Study notes: a minibinder against a DUF3887 domain-containing protein

One glycine stands out at this site on the target: it sits in a helix among phenylalanines and a methionine, leaving a nonpolar hollow where a binder side chain can settle. The target is a DUF3887 domain-containing protein from Sphingobacterium, perhaps only one domain of it.

Target sequence: MKEFQRFFNEKKSDEIYRRLSAIYQAKISKEKFSLGMRKFVANVGLMQYFSFVDSASSGYNYTIKFENSDQLFSFLLNNEKQVLRMNFKEGA

That glycine is G36, and its neighbors are F33, M37, F40 and, from a nearby strand, F88. Around this patch the surface turns polar and charged: K39 and N43 on the helix, N87, K89 and E90 on the strand. Y24 and K27 lie on another helix.

The binder is a 93-residue minibinder.

Starting binder sequence: SDLLVTVEKTEDYALVTIRDADDPSIVYDKLRIWYFSYGPLYVKIRDKDGNILELIFEWSDDGNKLIITDDGKEYIVNLDEDPPTTEVVILPN

Backbone model:
């Protein structure tokens, strides 16, 4: 999470994309991912802090306080520590 | 309870509104499903009768459909259409 926060706040979406699994990268190009992430950052602002919530069937769950929004962040990693899944949901 | 699912397609996300099918003035949730995201998103809502509905949102393999699962029922949103359409499918036992 600390590395993700750093890449997120520094707008290094290409570094985040590099951490995605091959299956995830097959679903979305680097260009589309970077544009979407940049738009998300513009919407929610900088990540201020995060708190672990639990582990569930969806993976690991965190609450994240952004400048403009509170989000529930869910992600799952493979054995190579690449991101298999990630989602954000407002509120919570 | 049965749900009324409507979707507005935007450039960066699909805006999904979940309402009661019998009383659409009751909005249970309104959420943004960002196109850069991937994998199942789990959402809990409480209907007007107090029942907990556990929904699963997931993109189809080709990314053209948003699939929302409520136990034995699927709401399939086709984003290729303008406006998007929603089909309700009852899953076999």
């Amino acid at each position: 999470m600390k590395e993700f926060q750093r890449f997120f706040n520094e707008k290094k979406s290409d570094e985040i994309y590099r951490r995605l699994s091959a299956i995830y990268q097959a679903k979305i190009s680097k260009e589309k991912f970077s544009l979407g992430m940049r738009k998300f950052v513009a919407n929610v602002g900088l990540m201020q802090y995060f708190s672990f919530v639990d582990s569930a069937s969806s993976g690991y769950n965190y609450t994240i306080k952004f400048e403009n929004s509170d989000q529930l962040f869910s992600f799952l990693l493979n054995n190579e520590k690449q991101v298999l899944r990630m989602n954000f949901k407002e509120g919570a | 309870s049965d749900l009324l699912v409507t979707v507005e397609k935007t450039e960066d996300y699909a805006l999904v509104t979940i309402r009661d099918a019998d009383d659409p003035s009751i909005v249970y949730d309104k959420l943004r499903i960002w196109y850069f995201s991937y994998g199942p998103l789990y959402v809990k809502i409480r209907d007007k009768d107090g029942n907990i509905l556990e929904l699963i949102f997931e993109w189809s393999d080709d990314g053209n459909k948003l699939i929302i699962t409520d136990d034995g029922k699927e709401y399939i949103v086709n984003l290729d259409e303008d406006p998007p359409t929603t089909e309700v499918v009852i899953l076999p036992n």

In the starting model, the binder's F36 occupies the nonpolar patch. Its strand 3 supplies D29, which forms a salt bridge with K89, R32, which forms one with E90, and W34, which lies over K39, F40 and N43. Its loop residues E11 and D12 both pair with K39. Structures and outcomes alike are computed, not measured, so every effect on binding is a model's prediction. Each round mutates the incumbent, the best design so far, and a mutation is kept only if the round replaces it.

Problem: Round 1 applies K30→E + Y38→H, one on strand 3 and one in the loop after it. How does the pair compare with the starting design?

Solution: Predicted affinity is about the same, and the incumbent stays. Residue 30 has no steady target contact before or after. Y38 rests against I23, Y24 and K27, and its backbone hydrogen-bonds to Y24, M86 and N87. H38 keeps those backbone bonds but loses I23, perhaps because histidine is smaller and more polar.

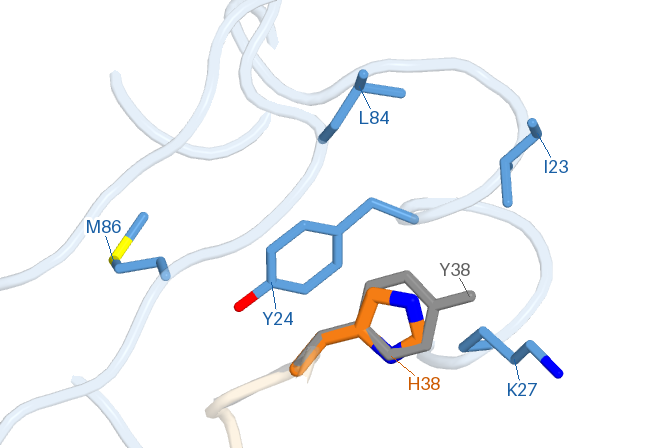
Close-up of Y38→H with target residues I23, Y24, K27, L84 and M86; the old side chain is gray, the new one orange and the target's residues blue. These views use one predicted model apiece and draw its polar contacts as dashes; a bond that most other predictions lack is treated as absent in the text.

Problem: Round 2 applies D12→N + Y42→W, in a loop and on strand 4. What happens to predicted binding?

Solution: The predicted effect is close to neutral, so the incumbent stays. N12 still lies against K39 but has no charge to form D12's salt bridge, and E11's bridge to K39 disappears too. W42 touches S58, as Y42 does. The model seems to tolerate weaker pairing with K39 here, though the tryptophan could be masking a cost.

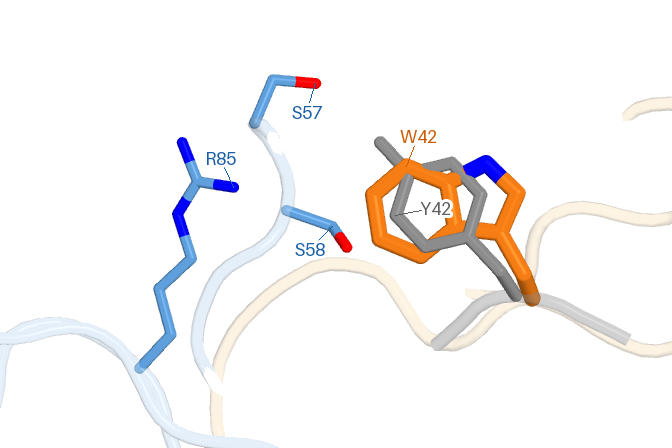
Close-up of Y42→W with target residues S57, S58 and R85.

Problem: Round 3 applies S37→P + V43→N, in the loop and on strand 4. Does the incumbent change?

Solution: It does not, as predicted affinity is essentially unchanged. S37 hydrogen-bonds to N87; P37 only rests against it, having no hydroxyl to offer. N43 on the binder stays against K89 and adds a hydrogen bond to it. Elsewhere, D29's salt bridge with K89 and Y38's backbone bond to N87 are lost. Gains and losses may roughly cancel.

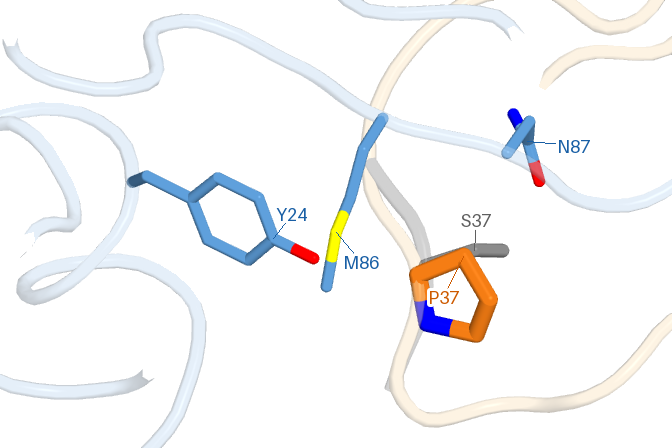
Close-up of S37→P with target residues Y24, M86 and N87.

Problem: Round 4 applies S37→A + Y38→I, two neighbors in the loop. Where does the pair rank?

Solution: It ranks level with the incumbent, which stays. A37 keeps contact with N87 but lacks serine's hydrogen bond. I38 gives up I23 for I28, stays against Y24 and K27, and loses its backbone bond to N87, as does P40. Isoleucine is still nonpolar, which may be why much of the contact survives.

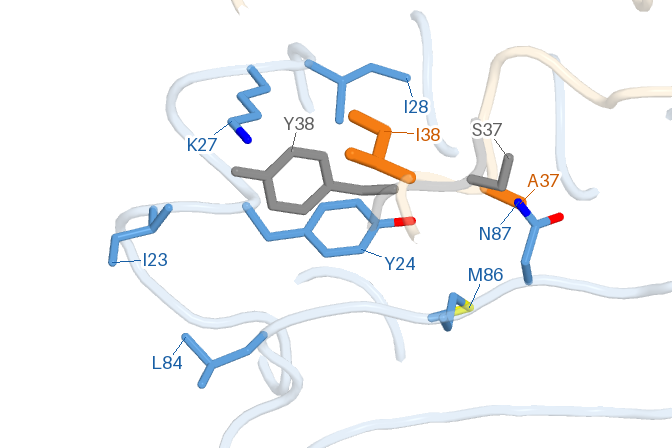
Close-up of S37→A and Y38→I with target residues I23, Y24, K27, I28, L84, M86 and N87.

Problem: Round 5 applies F36→N + V43→E + D61→E, in two loops and on strand 4. What is the predicted effect?

Solution: It is strongly negative, and the incumbent stays. In the incumbent, F36 sits against F33, G36, M37, F40 and F88, while its backbone bonds to Y24. V43 lies against K89, and D61's backbone bonds to K27. The variant has no reliable modelled placement, so its new contacts cannot be read. Polar asparagine is probably a poor match for the nonpolar patch, but the three mutations are not separated.

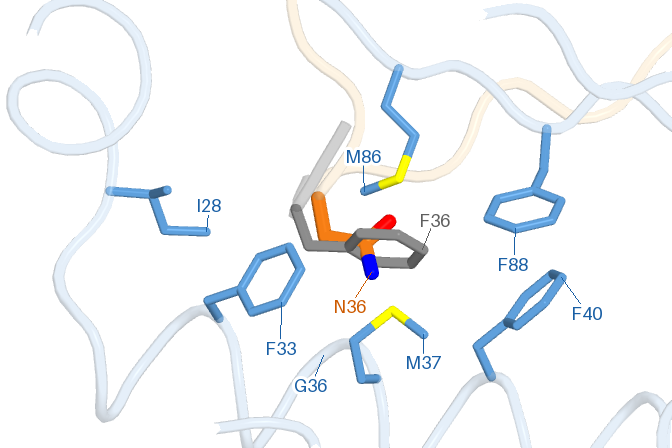
Close-up of F36→N with target residues I28, F33, G36, M37, F40, M86 and F88.

Problem: Round 6 applies E11→P + F36→N + Y42→K. How does this set fare?

Solution: Predicted affinity is far lower, and the incumbent stays. The old contacts are E11's salt bridge with K39, F36's place in the nonpolar patch and Y42's touch on S58. Again the model cannot settle on a pose. Asparagine's polarity is a likely problem at 36, yet proline also removes a negative charge facing K39, so the blame may be shared.

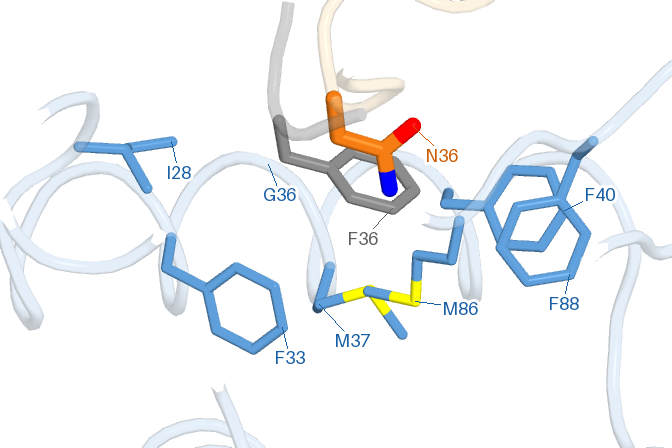
Close-up of F36→N with target residues I28, F33, G36, M37, F40, M86 and F88.

Problem: Round 7 applies E11→S + F36→Y + Y42→N. Tyrosine keeps the aromatic ring at 36 and adds a hydroxyl. What does the prediction say?

Solution: The set is predicted to impair binding severely, so the incumbent stays. The same three positions lose their known contacts with K39, the nonpolar patch and S58, and no trustworthy pose replaces them. The added hydroxyl may be unwelcome among F33, M37, F40 and F88, but E11→S also removes a charge.

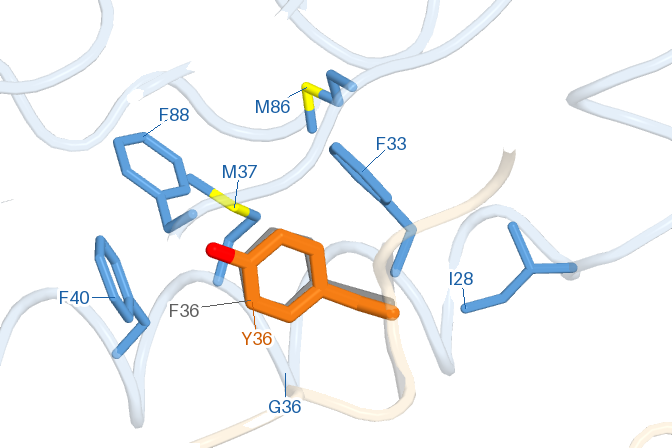
Close-up of F36→Y with target residues I28, F33, G36, M37, F40, M86 and F88.

Problem: Round 8 applies D12→E + R32→D + F36→H, touching both charged edges and the patch between them. Which design ranks higher?

Solution: The incumbent does, by a wide margin. There, D12 pairs with K39, and R32 pairs with E90 and hydrogen-bonds to N43. The variant's pose is too uncertain to give new contacts. R32→D puts a negative charge where a positive one faced E90, and histidine is more polar than phenylalanine. Either could contribute to the predicted loss.

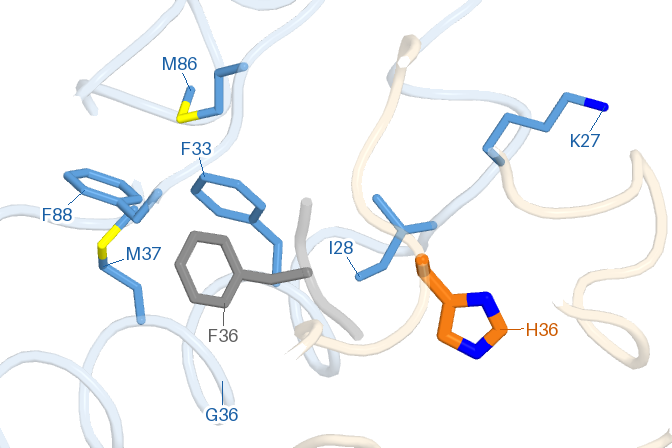
Close-up of F36→H, laid onto the earlier design's pose, with target residues K27, I28, F33, G36, M37, M86 and F88.

Problem: Round 9 applies A14→V + L31→F + S37→G, on strands 2 and 3 and in the loop. What becomes of the incumbent?

Solution: It is replaced: predicted affinity is higher, and all three mutations carry forward. Residue 14 has no steady target contact. F31 lies against K89, as L31 does, but offers a larger, aromatic surface, which may help. G37 loses serine's bond to N87 and grazes Y24, M86 and N87, while F36 gains contact with M86. The round cannot divide the credit.

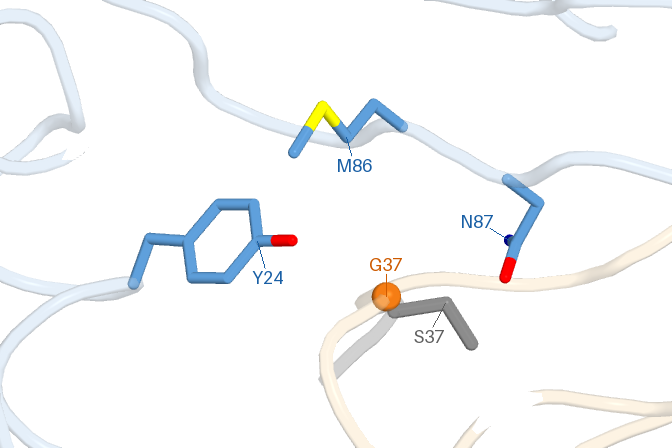
Close-up of S37→G with target residues Y24, M86 and N87.

Problem: Round 10 applies D12→N + F31→A to the new incumbent. How does the pair rank?

Solution: Far below it, so neither mutation is kept. N12 stays near K39 without the salt bridge, and A31 still touches K89 with a much smaller side chain. Backbone bonds from R32 to E90 and from P40 to N87 also vanish. D12→N is in a neutral pair in round 2, so the lost bulk at 31 is the likelier cause, though not a proven one.

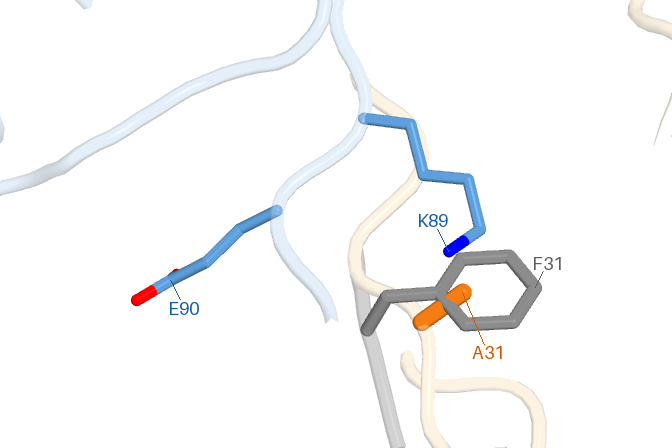
Close-up of F31→A with target residues K89 and E90.

Problem: Round 11 applies W59→Y + P92→A, on strand 5 and near the end of the chain. What is the predicted result?

Solution: The pair is predicted to improve binding, and both mutations carry forward. Neither position has a steady target contact before or after, and the one listed change is a loss, P40's backbone bond to N87. The contacts therefore do not explain the gain.

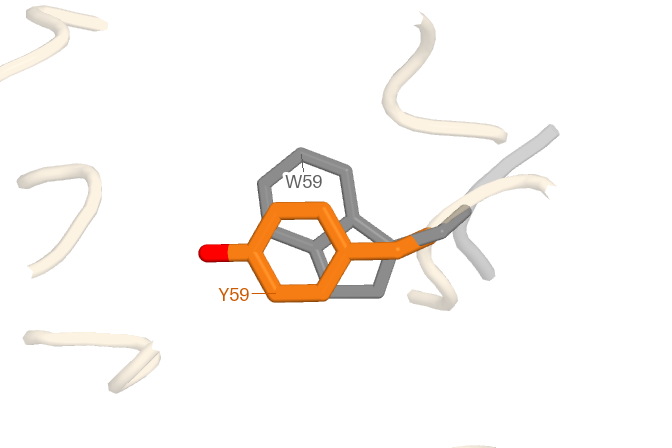
Close-up of W59→Y, with no target residue close enough to be drawn.

Problem: Round 12 applies F36→L + G37→D + Y38→L, three consecutive loop residues. Does the new loop compete?

Solution: It falls short: predicted affinity is lower, and the incumbent stays. L36 keeps most of the patch but loses M86 and the backbone bond to Y24. D37 gains a hydrogen bond to N87. L38 keeps Y24 but loses I23, K27 and two backbone bonds. Leucine lacks an aromatic ring, so it may fill both places less well, but the round does not separate the three.

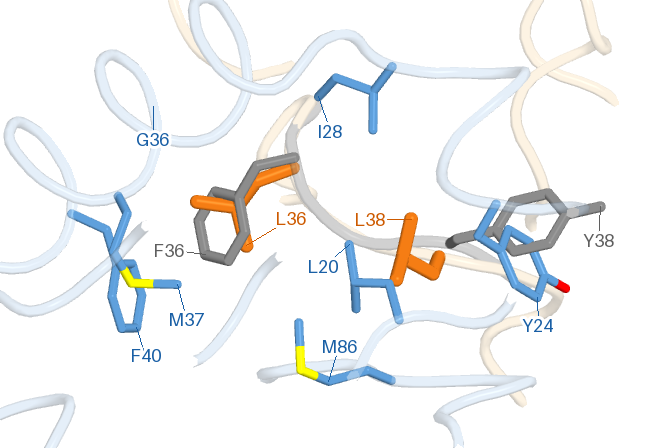
Close-up of F36→L and Y38→L with target residues L20, Y24, I28, G36, M37, F40 and M86.

Problem: Round 13 applies E11→D + F31→L + R32→E. What follows from this set?

Solution: A much lower predicted affinity follows, and the incumbent stays. R32 pairs with E90 and bonds to N43; E32 instead brings a negative charge close to E90, and like charges repel. D11 loses K39, and L31 keeps K89 but loses E90. The charge reversal is a strong suspect, with two companions.

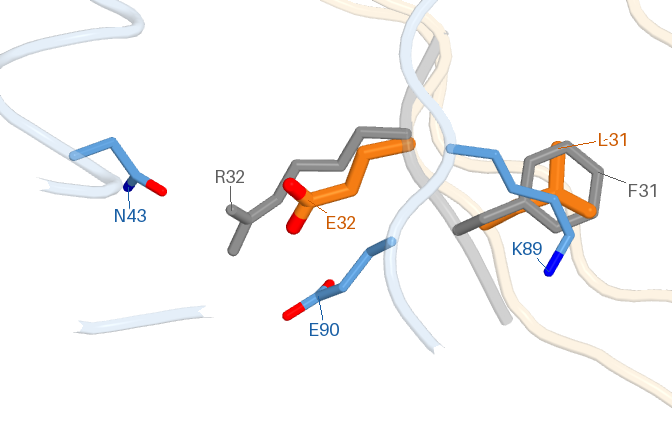
Close-up of F31→L and R32→E with target residues N43, K89 and E90.

Problem: Round 14 applies F31→L + P40→K, on strand 3 and in the loop before strand 4. Where does it land?

Solution: It lands far below the incumbent, which stays. L31 touches K89 but no longer E90. P40 rests against R85, whereas K40 meets R85 through a backbone bond, bringing a second positive charge nearby. D29's salt bridge with K89 and R32's bonds to N43 and E90 also go. Repulsion at 40 or lost surface at 31 could each contribute.

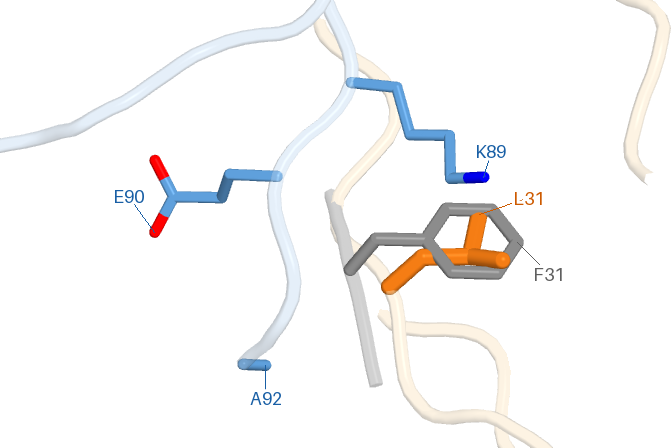
Close-up of F31→L with target residues K89, E90 and A92.

Problem: Round 15 applies F31→Y + R32→K + L41→T. The first two keep an aromatic ring and a positive charge. Is that enough to match the incumbent?

Solution: No, the predicted effect is strongly negative, and the incumbent stays. K32 retains the salt bridge with E90 but loses the bond to N43. Y31 keeps K89 and loses E90, T41 gains a bond to N87, and D29's bridge to K89 is lost. So much contact survives that the listed changes do not clearly account for the size of the drop.

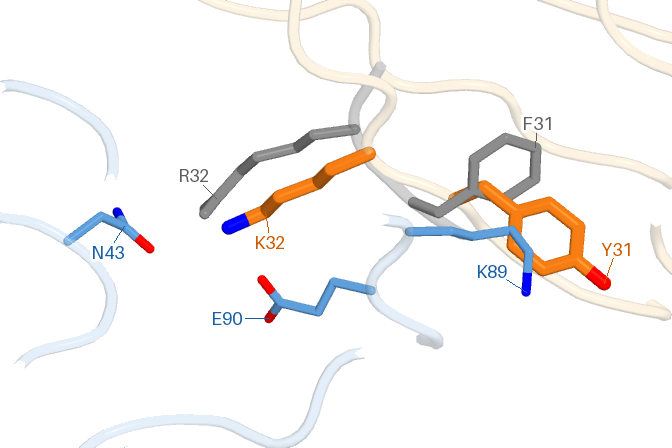
Close-up of F31→Y and R32→K with target residues N43, K89 and E90.

Problem: Round 16 applies Y28→Q + I33→F, both on strand 3. How does predicted binding respond?

Solution: It improves, and both mutations carry forward. Q28, like Y28, has no steady target contact. F33 on the binder now lightly meets N87, where I33 meets nothing, perhaps because phenylalanine is larger. P40 regains its backbone bond to N87, while R32 loses its bond to N43. These small shifts explain the gain only in part.

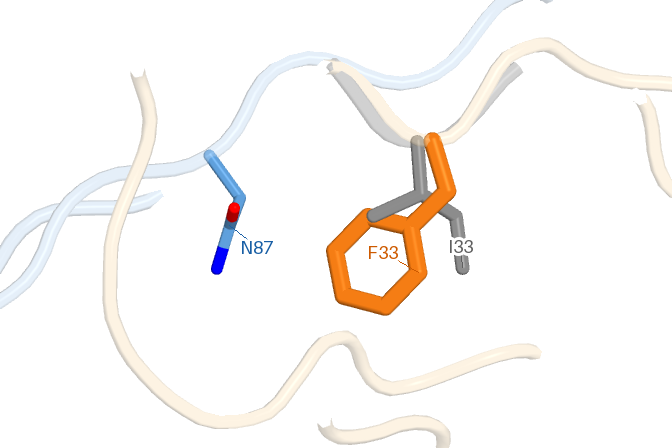
Close-up of I33→F with target residue N87.

Problem: Round 17 applies R32→Q + Y42→F, on strands 3 and 4. What does losing a charge and a hydroxyl do?

Solution: Together they are predicted to impair binding greatly, so the incumbent stays. Q32 is uncharged: the salt bridge and backbone bond to E90 give way to faint contact with N43, F88 and E90. F31 also loses E90. F42 still touches S58, as Y42 does, so the contacts point mainly to position 32.

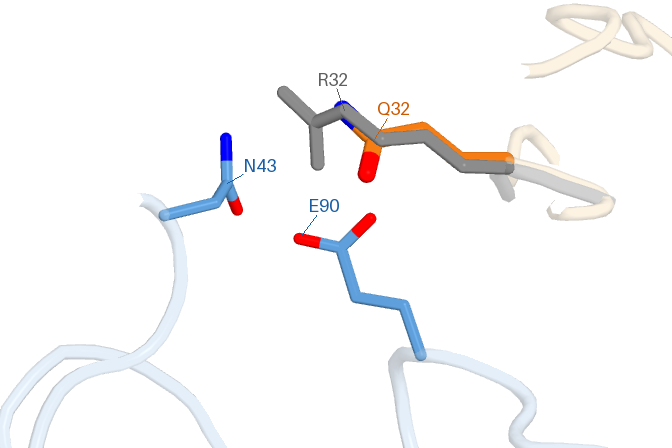
Close-up of R32→Q with target residues N43 and E90.

Problem: Round 18 applies D12→Q + R32→N + F33→S. How does this set compare?

Solution: Predicted affinity is far lower, and the incumbent stays. Q12 remains by K39 without a salt bridge. N32 only brushes F88 and E90, again without a charge for E90, and S33 loses its light contact with N87. The missing arginine charge fits the drop, but two other changes accompany it.

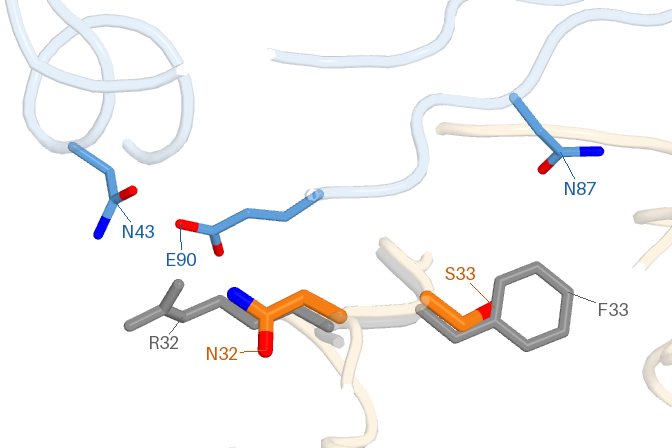
Close-up of R32→N and F33→S with target residues N43, N87 and E90.

Problem: Round 19 applies D29→H + Y38→F + Y42→H. What is the verdict on this trio?

Solution: The trio ranks far below the incumbent, which stays. F38 keeps every listed contact of Y38, and H42 still touches S58. H29 lies against K89 and hydrogen-bonds to it, but the salt bridge is gone, since histidine lacks aspartate's negative charge. F31 loses E90 and P40 its bond to N87. The lost charge may matter, though the cause is not isolated.

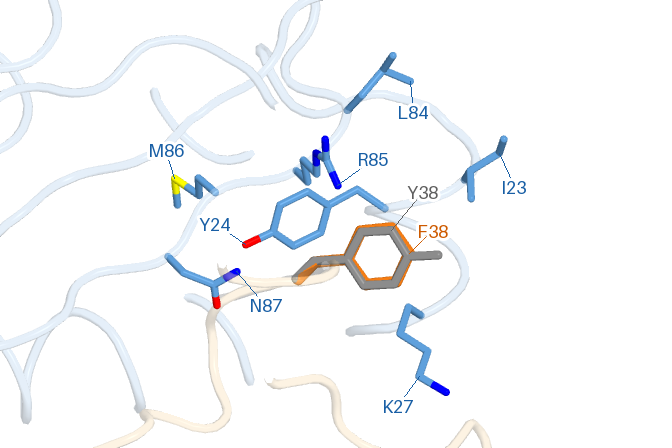
Close-up of Y38→F with target residues I23, Y24, K27, L84, R85, M86 and N87.

The overall best is therefore the design from round 16, carrying A14→V + Y28→Q + L31→F + I33→F + S37→G + W59→Y + P92→A. Its predicted affinity is far higher than the starting design's, and its modelled interface is confident.

Final binder sequence: SDLLVTVEKTEDYVLVTIRDADDPSIVQDKFRFWYFGYGPLYVKIRDKDGNILELIFEYSDDGNKLIITDDGKEYIVNLDEDPPTTEVVILAN

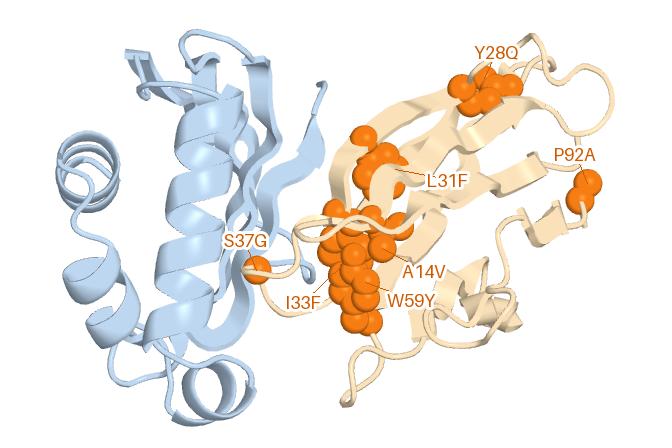
The whole final complex, with the target pale blue, the binder pale orange and the side chains that differ from the start shown as orange spheres.

What does this target want from a binder? The predictions favor phenylalanine at binder position 36, in the nonpolar patch formed by F33, G36, M37, F40 and F88. Every round that replaces it, with N, Y, H or L, ranks lower, though always with other mutations present. Polar groups there are best avoided.

At position 32 they favor arginine facing E90. Rounds with D, E, Q or N all rank far lower, which fits a need for positive charge. Lysine keeps the salt bridge yet also appears in a far worse round, so charge alone may not suffice.

At position 31, beside K89 and E90, a large nonpolar aromatic looks best. Phenylalanine arrives in an improving round, while A, L and Y appear in far worse ones, each with companions. At 37, next to N87, small residues suit: G arrives with a gain, and A and P are roughly neutral.

Position 38 is less clear. Histidine and isoleucine appear in neutral pairs, leucine and phenylalanine in losing sets. Acidic residues at 11, 12 and 29 match K39 and K89 by charge, but rounds 2 and 3 show that some of these salt bridges can vanish at little predicted cost. Finally, the gain in round 11 comes from positions that do not touch the target, so contacts alone do not tell the whole story.